Nanobody mutations against an HTH tetR-type domain-containing protein

The target is an HTH tetR-type domain-containing protein from an Actinomycetes bacterium: MDAAASIALEDGAHRVSVATVATRAGLSRTSFYEYFASSSDIVAELITEELEAFSAFLEEKVRDVTDPIQAISIWVSSSLEYVADGRHLLAKALSAIEISRDQSAVIGIAHRKMLLSLSGPLAKLGVEDIAQALSLIHSATQSATTRIESGAESAREIENTRNFIVAGISTLSRG

The starting binder is a nanobody, numbered sequentially along its chain: QVQLQESGGGLVQPGGSLRLSCAASGTLSNIYLLGWYRQAPGKERELVASITRRGVALYAESVEGRFTISRDNVKNTLYLQMNSLKPEDTAMYYCRDVSGSSWGQGTQVTVSS

This is the structural model for those sequences.
Amino acid sequence: MDAAASIALEDGAHRVSVATVATRAGLSRTSFYEYFASSSDIVAELITEELEAFSAFLEEKVRDVTDPIQAISIWVSSSLEYVADGRHLLAKALSAIEISRDQSAVIGIAHRKMLLSLSGPLAKLGVEDIAQALSLIHSATQSATTRIESGAESAREIENTRNFIVAGISTLSRG
Amino acid sequence: QVQLQESGGGLVQPGGSLRLSCAASGTLSNIYLLGWYRQAPGKERELVASITRRGVALYAESVEGRFTISRDNVKNTLYLQMNSLKPEDTAMYYCRDVSGSSWGQGTQVTVSS
Repeated sequence: MDAAASIALEDGAHRVSVATVATRAGLSRTSFYEYFASSSDIVAELITEELEAFSAFLEEKVRDVTDPIQAISIWVSSSLEYVADGRHLLAKALSAIEISRDQSAVIGIAHRKMLLSLSGPLAKLGVEDIAQALSLIHSATQSATTRIESGAESAREIENTRNFIVAGISTLSRG
Repeated sequence: QVQLQESGGGLVQPGGSLRLSCAASGTLSNIYLLGWYRQAPGKERELVASITRRGVALYAESVEGRFTISRDNVKNTLYLQMNSLKPEDTAMYYCRDVSGSSWGQGTQVTVSS
């Protein structure tokens, strides 16, 4: 049953939900997961392509932003708006499926590239340990993602998370 | 059962270029993730670049901007264009189905003055 894979690949995982793919393929939610568990190479491809789509989205949002604090602020807000719109949900659902270490390495490259877009802004701010700053931004953004997924009001969560990150990074850049 | 065979390695000076090829014995379009790996002496193999069936390319940070992976599903060939080569790129290079379990013989790339 390659119909589910074709639907996800045709529209991009960032534009469809588990429910949409399962319904169009004639699968229950359980059958959706059983299908993809037997097709980990398709899962790895879909996750990889969705991470690249997300990375491209973020890069476009900050491309012409010259102020480093504003670049970080827009990056955080844009990533959480993507989450609030549910555009990450299919890729997240697929991430629960077991994949090989080699497949995970490909996905890891895509994920790290997304974060490295902030290396330039952080360097402009004079942040000494850029890897640490990226880790903190990532962790705070992941916390906000979990809260939005659990029903937190997204506009408030995005505002507070953005302000928290910007304040924290500003403190690191003063030293 | 698609078999992949590497070629195109050689000796090159720093700053030079090489193009590696990976010929498939069967239909390349059936492989969802293809990858180029390298192994320097005394080190573990590392993923250098990967490409999806639809052409989405990913690169290790150490080669980003210098290497270009591409696939030609009509000719059943995967390529790695390597520009601005550095001594630290010296390694045996392998192409592989990322989901596969076997490795070919590889092709040696040596960057030295």

Every structure and binding effect here is a computed prediction, and none is an experimental finding.

Round 1. Problem: The binder's Y32, in CDR1, rests against the target's D41, I42 and E45. Its R54, in CDR2, touches target L9, hydrogen-bonds to that residue's backbone and forms a salt bridge with target E49. Can you say whether the binder attaches better after Y32F/R54K? Solution: No, it is predicted to attach less well, so the starting design remains the baseline. F32 keeps the same neighbours, while K54 only leans on E49. Lysine may be unable to reach both sites as arginine's branched tip does, though the lost tyrosine hydroxyl could also matter.

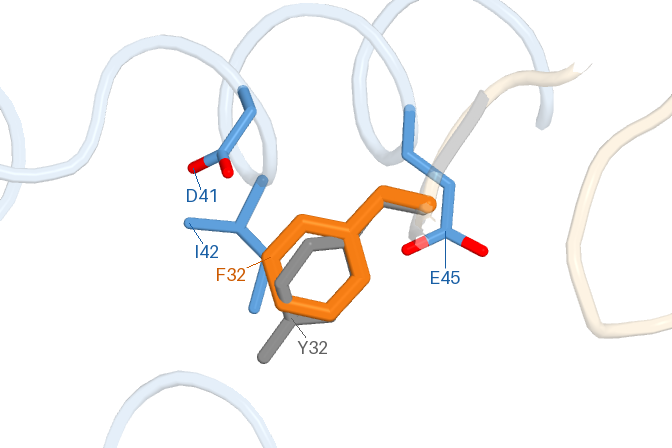
Y32F beside target D41, I42 and E45, with the old side chain in gray, the new one in orange and target residues in blue. Only one of the repeated predictions is pictured each time, with dashes for its possible hydrogen bonds; the text follows the consensus of the predictions, so the two can differ.

Round 2. Problem: In CDR3, the binder's R96 forms a salt bridge with target D102. Would a colleague be right to think that R96Q binds more poorly than the baseline? Solution: Yes, far more poorly in the prediction, and it is dropped. The variant finds no reliable position on the target. Glutamine is shorter and neutral, which suggests that the charge pair helps anchor the binder.

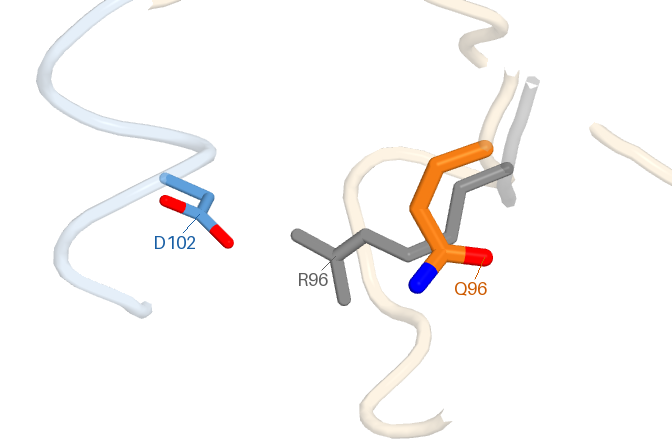
R96Q with target D102.

Round 3. Problem: The binder's R53, in CDR2, hydrogen-bonds through its backbone to target E45, and its S99, in CDR3, hydrogen-bonds to target Q103. Is the interaction likely to be reinforced by R53H/S99Y? Solution: No, it is likely to be badly undermined, and the baseline stays. With no dependable docking arrangement, the new contacts cannot be read. Histidine gives up most of the positive charge near a glutamate, and tyrosine may be too bulky for serine's place. Either could be responsible.

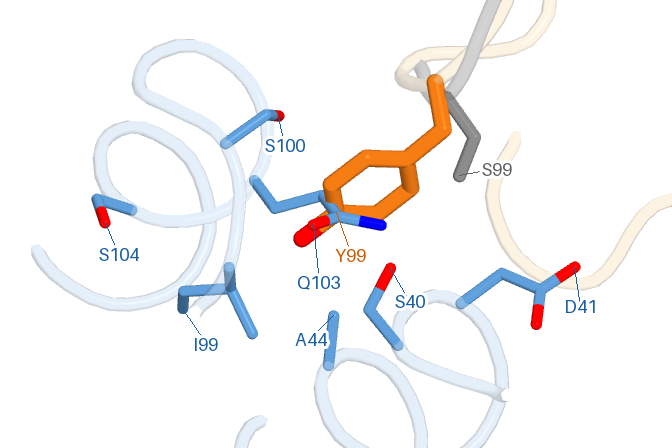
S99Y laid onto the baseline's pose, among target residues including D41, S100 and Q103.

Round 4. Problem: Take the binder's S99 alone, with its hydrogen bond to target Q103. Say whether S99D raises binding. Solution: It doesn't; it sharply lowers predicted binding and is not kept. How the variant would sit is uncertain. Aspartate cannot donate a hydrogen bond as serine's hydroxyl can, and it brings negative charge toward an acidic surface that includes target D41. Both are plausible costs.

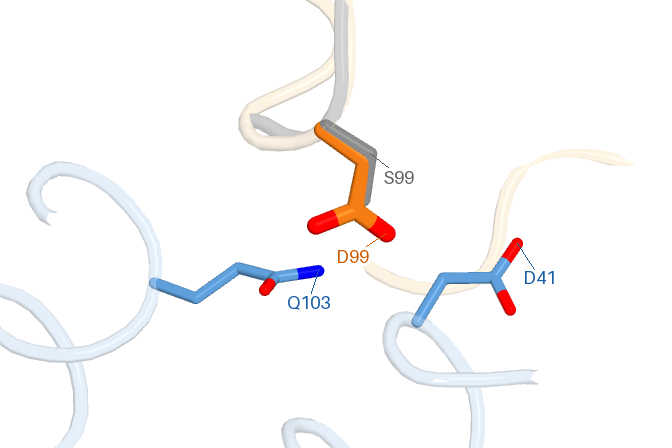
S99D laid onto the baseline's pose, with target D41 and Q103.

Round 5. Problem: The binder's R54 links target L9 and E49, while its R96 pairs with target D102. Does R54Y/R96K show enhanced affinity over the baseline? Solution: No, predicted affinity is greatly diminished, and both arginines stay. No credible complex emerges. Tyrosine cannot form a salt bridge, and lysine keeps the charge but has less reach and fewer ways to hydrogen-bond. This pair cannot tell us whether lysine alone would serve at 96.

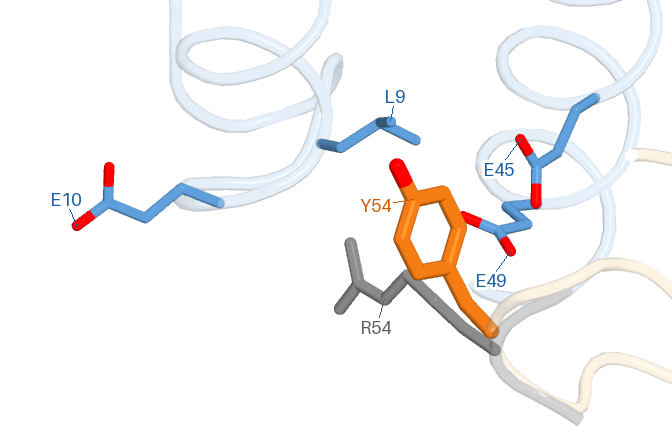
R54Y laid onto the baseline's pose, with target L9, E10, E45 and E49.

Round 6. Problem: The binder's L58, in CDR2, nestles against target T48, E52 and A110. Does the binder attach better after L58Y? Solution: No, it is predicted to attach far less well, so leucine is retained. The variant has no well-defined placement. Leucine fits against helical parts of the target, and a longer, rigid ring with a polar tip probably crowds that space.

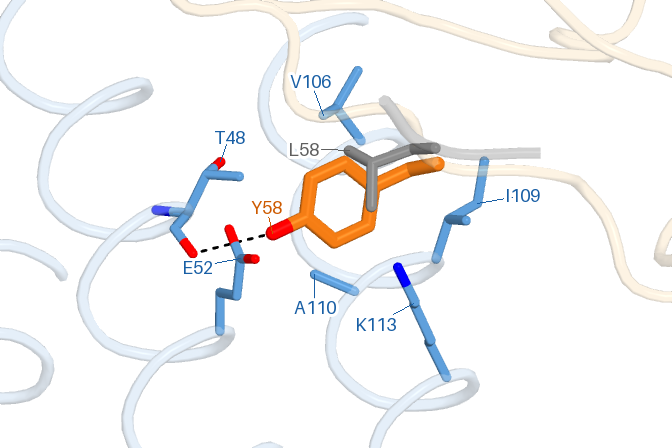
L58Y among target residues including T48, E52 and A110.

Round 7. Problem: The binder's Y32 lies on target D41, I42 and E45, and the backbone of its R53 bonds to E45. Is it true that Y32F/R53K binds more poorly than the baseline? Solution: Yes, predicted binding is weaker, and the pair is discarded. F32 keeps its neighbours, but K53 only grazes E45, and the binder's L33 loses touch with E45 too. A small shift of the loops could explain this. Y32F appears here and in round 1, but never alone, so its share is unknown.

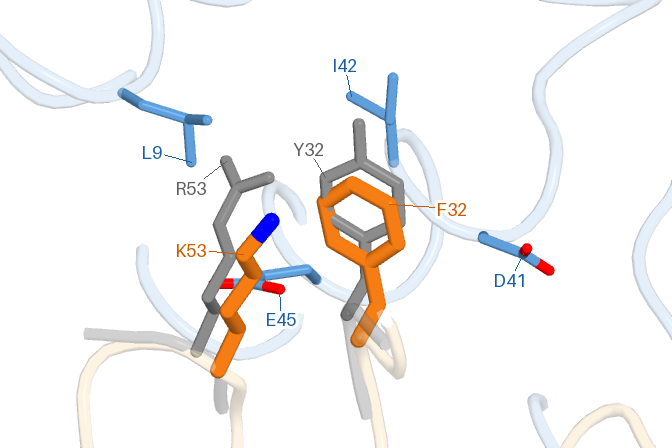
Y32F/R53K with target L9, D41, I42 and E45.

Round 8. Problem: The binder's Y32 covers target D41, I42 and E45, while its V56, in CDR2, rests on target E49 and E52. Is the interaction likely to be reinforced by Y32A/V56T? Solution: Yes, it is likely to be greatly reinforced, and this variant becomes the baseline. A32 still touches D41 and E45 but leaves I42. T56 stays against E52 and gains a hydrogen bond to E49. Threonine has nearly valine's shape with a hydroxyl that suits a carboxylate, and removing the ring at 32 may let CDR1 settle. The credit cannot be divided between them.

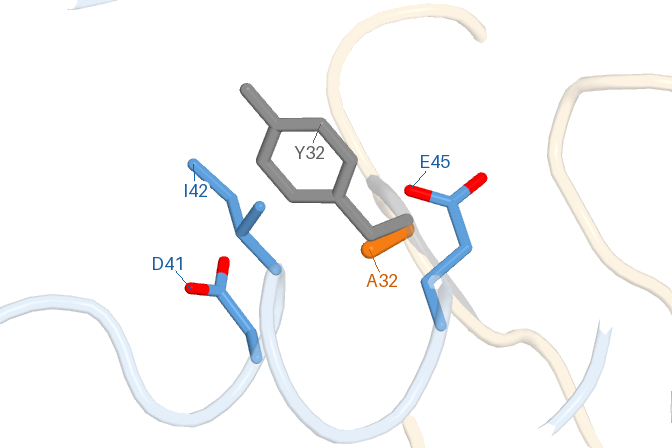
Y32A with target D41, I42 and E45.

Round 9. Problem: The binder's Y59, in CDR2, makes only glancing contact with target I109. Say whether Y59R raises binding. Solution: It doesn't; predicted binding is about flat, and the baseline keeps Y59. R59 is just as marginal against I109. Added positive charge seems to achieve little without an acidic partner in reach.

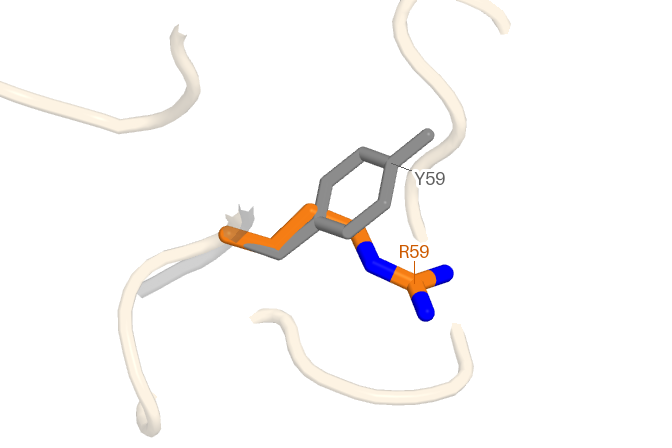
Y59R, with no target residue close enough to be drawn.

Round 10. Problem: In this baseline, the binder's R53 lies against target E45, holding it with both a salt bridge and a backbone hydrogen bond. Its Y59 skims target I109. Does R53L/Y59N show enhanced affinity? Solution: No, predicted affinity is diminished, and neither mutation is kept. L53 retains only the backbone bond, and N59 remains peripheral. The binder's L58 also parts from target T48, and its S99 loses the bond to target Q103. The missing salt bridge is the likelier cause, although Y59N is not tested separately.

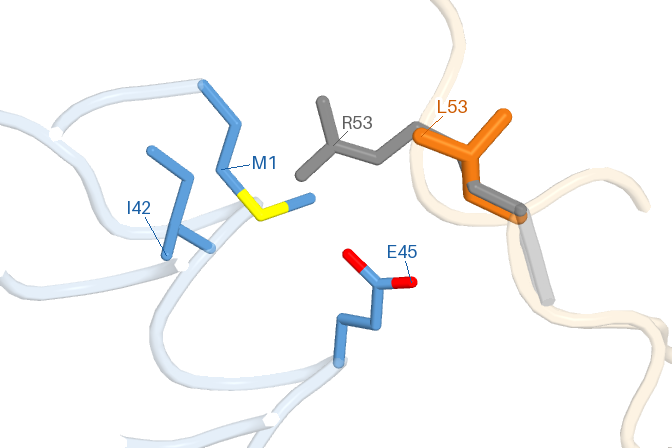
R53L with target M1, I42 and E45.

Round 11. Problem: The binder's L33, in CDR1, touches target A44, E45 and V106. Its T52, in CDR2, sits against target E45, T48 and E49 and hydrogen-bonds to E49. Will the binder attach better after L33R/T52V? Solution: No, it is predicted to attach much less well, and the baseline stands. No trustworthy binding geometry is found. Valine lacks the hydroxyl that bonds to E49, and arginine puts a long, charged side chain into a partly nonpolar spot. Either or both may do the damage.

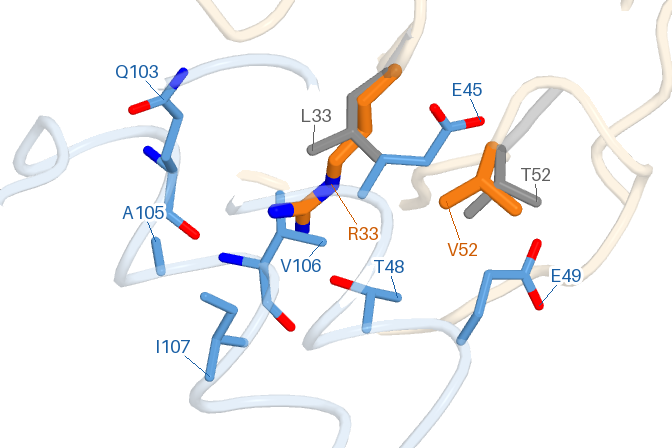
L33R/T52V laid onto the baseline's pose, among target residues including E45, T48, E49 and V106.

Round 12. Problem: The binder's R54 now hydrogen-bonds to the backbone of target L9 and leans on target E49. Is a colleague right to expect R54E to bind more poorly than the baseline? Solution: Yes, predicted binding is far poorer, so R54 stays. The variant cannot be placed with any assurance. Glutamate cannot donate a hydrogen bond to the backbone, and its charge probably repels E49 and the neighbouring acids.

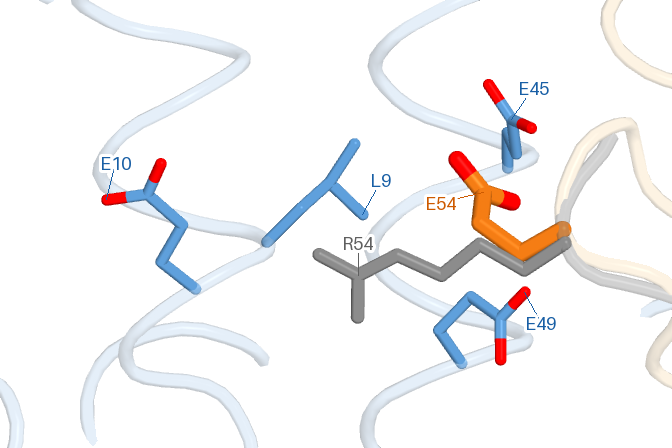
R54E laid onto the baseline's pose, with target L9, E10, E45 and E49.

Round 13. Problem: The binder's R96 still forms its salt bridge with target D102. Is the interaction likely to be reinforced by R96L? Solution: No, it is likely to be severely undermined, and the mutation is dropped. L96 hardly reaches D102. The binder's Y37 now touches and hydrogen-bonds to D102, and its S99 meets target D41, while its L33 leaves target V106. Taken with R96Q, this suggests that neutral contacts cannot replace the charge pair.

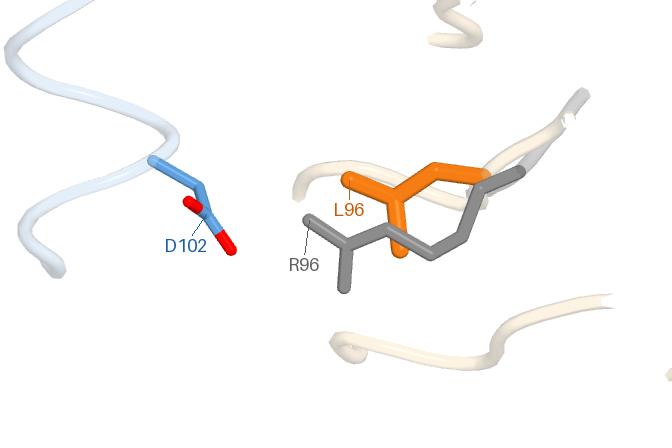
R96L with target D102.

Round 14. Problem: The binder's A32 touches target D41 and E45, and its T56 bonds to target E49 and rests on target E52. Say whether A32H/T56F raises binding. Solution: It doesn't; it lowers predicted binding, and the baseline holds. H32 adds contact with target I42 and a hydrogen bond to E45. F56 lies on both E49 and E52 but makes no hydrogen bond. The binder's R53 also loses its salt bridge to E45, and its L58 leaves target T48. A nonpolar ring between two glutamates looks unfavourable, but histidine may share the blame.

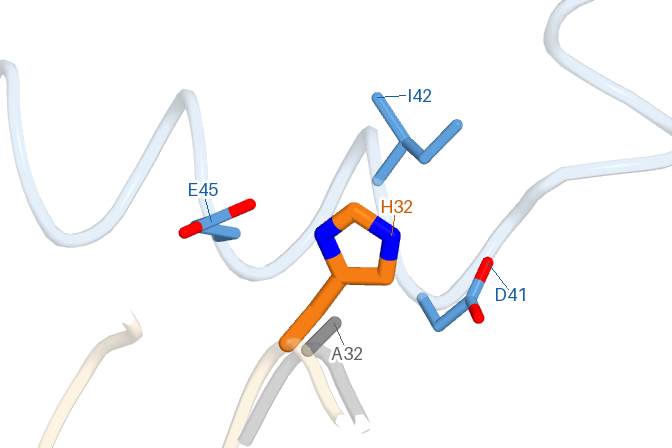
A32H with target D41, I42 and E45.

Round 15. Problem: Consider the binder's A32 alone, beside target D41 and E45. Does A32R show enhanced affinity over the baseline? Solution: Yes, predicted affinity is enhanced, and this becomes the new baseline. R32 reaches target I42 and forms salt bridges with both D41 and E45. The binder's L33 and T52 lose contact with E45, as does the backbone of its R53. The new charge pairs apparently outweigh those losses, so the position can take a large side chain with suitable chemistry.

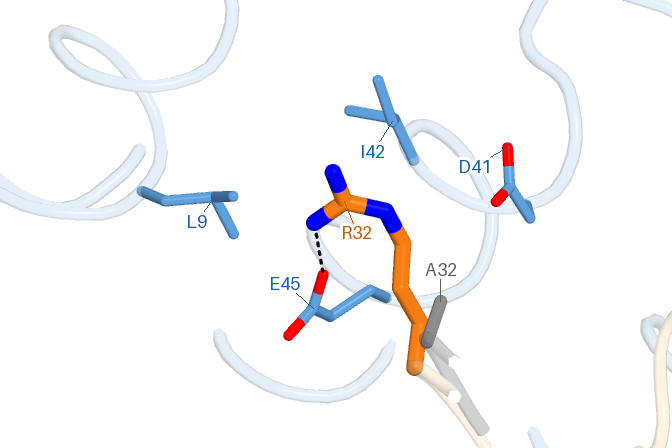
A32R with target L9, D41, I42 and E45.

The best design carries Y32R/V56T relative to the start. It is predicted to bind far better, with a confidently modelled interface: QVQLQESGGGLVQPGGSLRLSCAASGTLSNIRLLGWYRQAPGKERELVASITRRGTALYAESVEGRFTISRDNVKNTLYLQMNSLKPEDTAMYYCRDVSGSSWGQGTQVTVSS

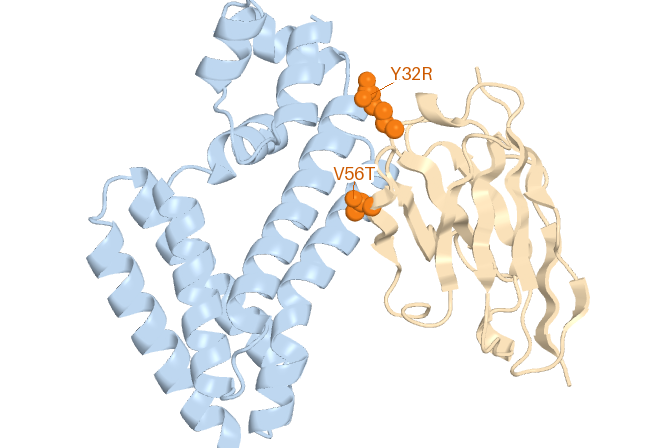
The whole final complex, with the target in pale blue, the binder in pale orange and the side chains that differ from the start as orange spheres.

What does this target want from a binder? The predictions favor positive side chains placed directly against its acids: binder R32 at D41 and E45, R53 at E45, and R96 at D102. They also favor keeping R54 beside target E49, although its bond to target L9 is absent from the final model. Small hydroxyl side chains suit binder positions 52 and 56, which bond to target E49, and position 99, which bonds to target Q103.

Aliphatic side chains supply much of the remaining fit, with binder L33 on target A44, L58 on A110, and L47 and V98 around V106. In the framework, the binder's E61 pairs with target R112. L47, V98 and E61 are never varied, so their value is inferred from contacts alone.

The predictions argue against acids at binder positions 54 and 99, neutral replacements at 96 and tyrosine at 58, and they show no gain from charge at peripheral position 59. More tentatively, because the evidence comes from paired mutations, they favor keeping arginine at 33 and rings at 56 out of the design, and preserving both the arginine at 53 and the hydroxyl at 52.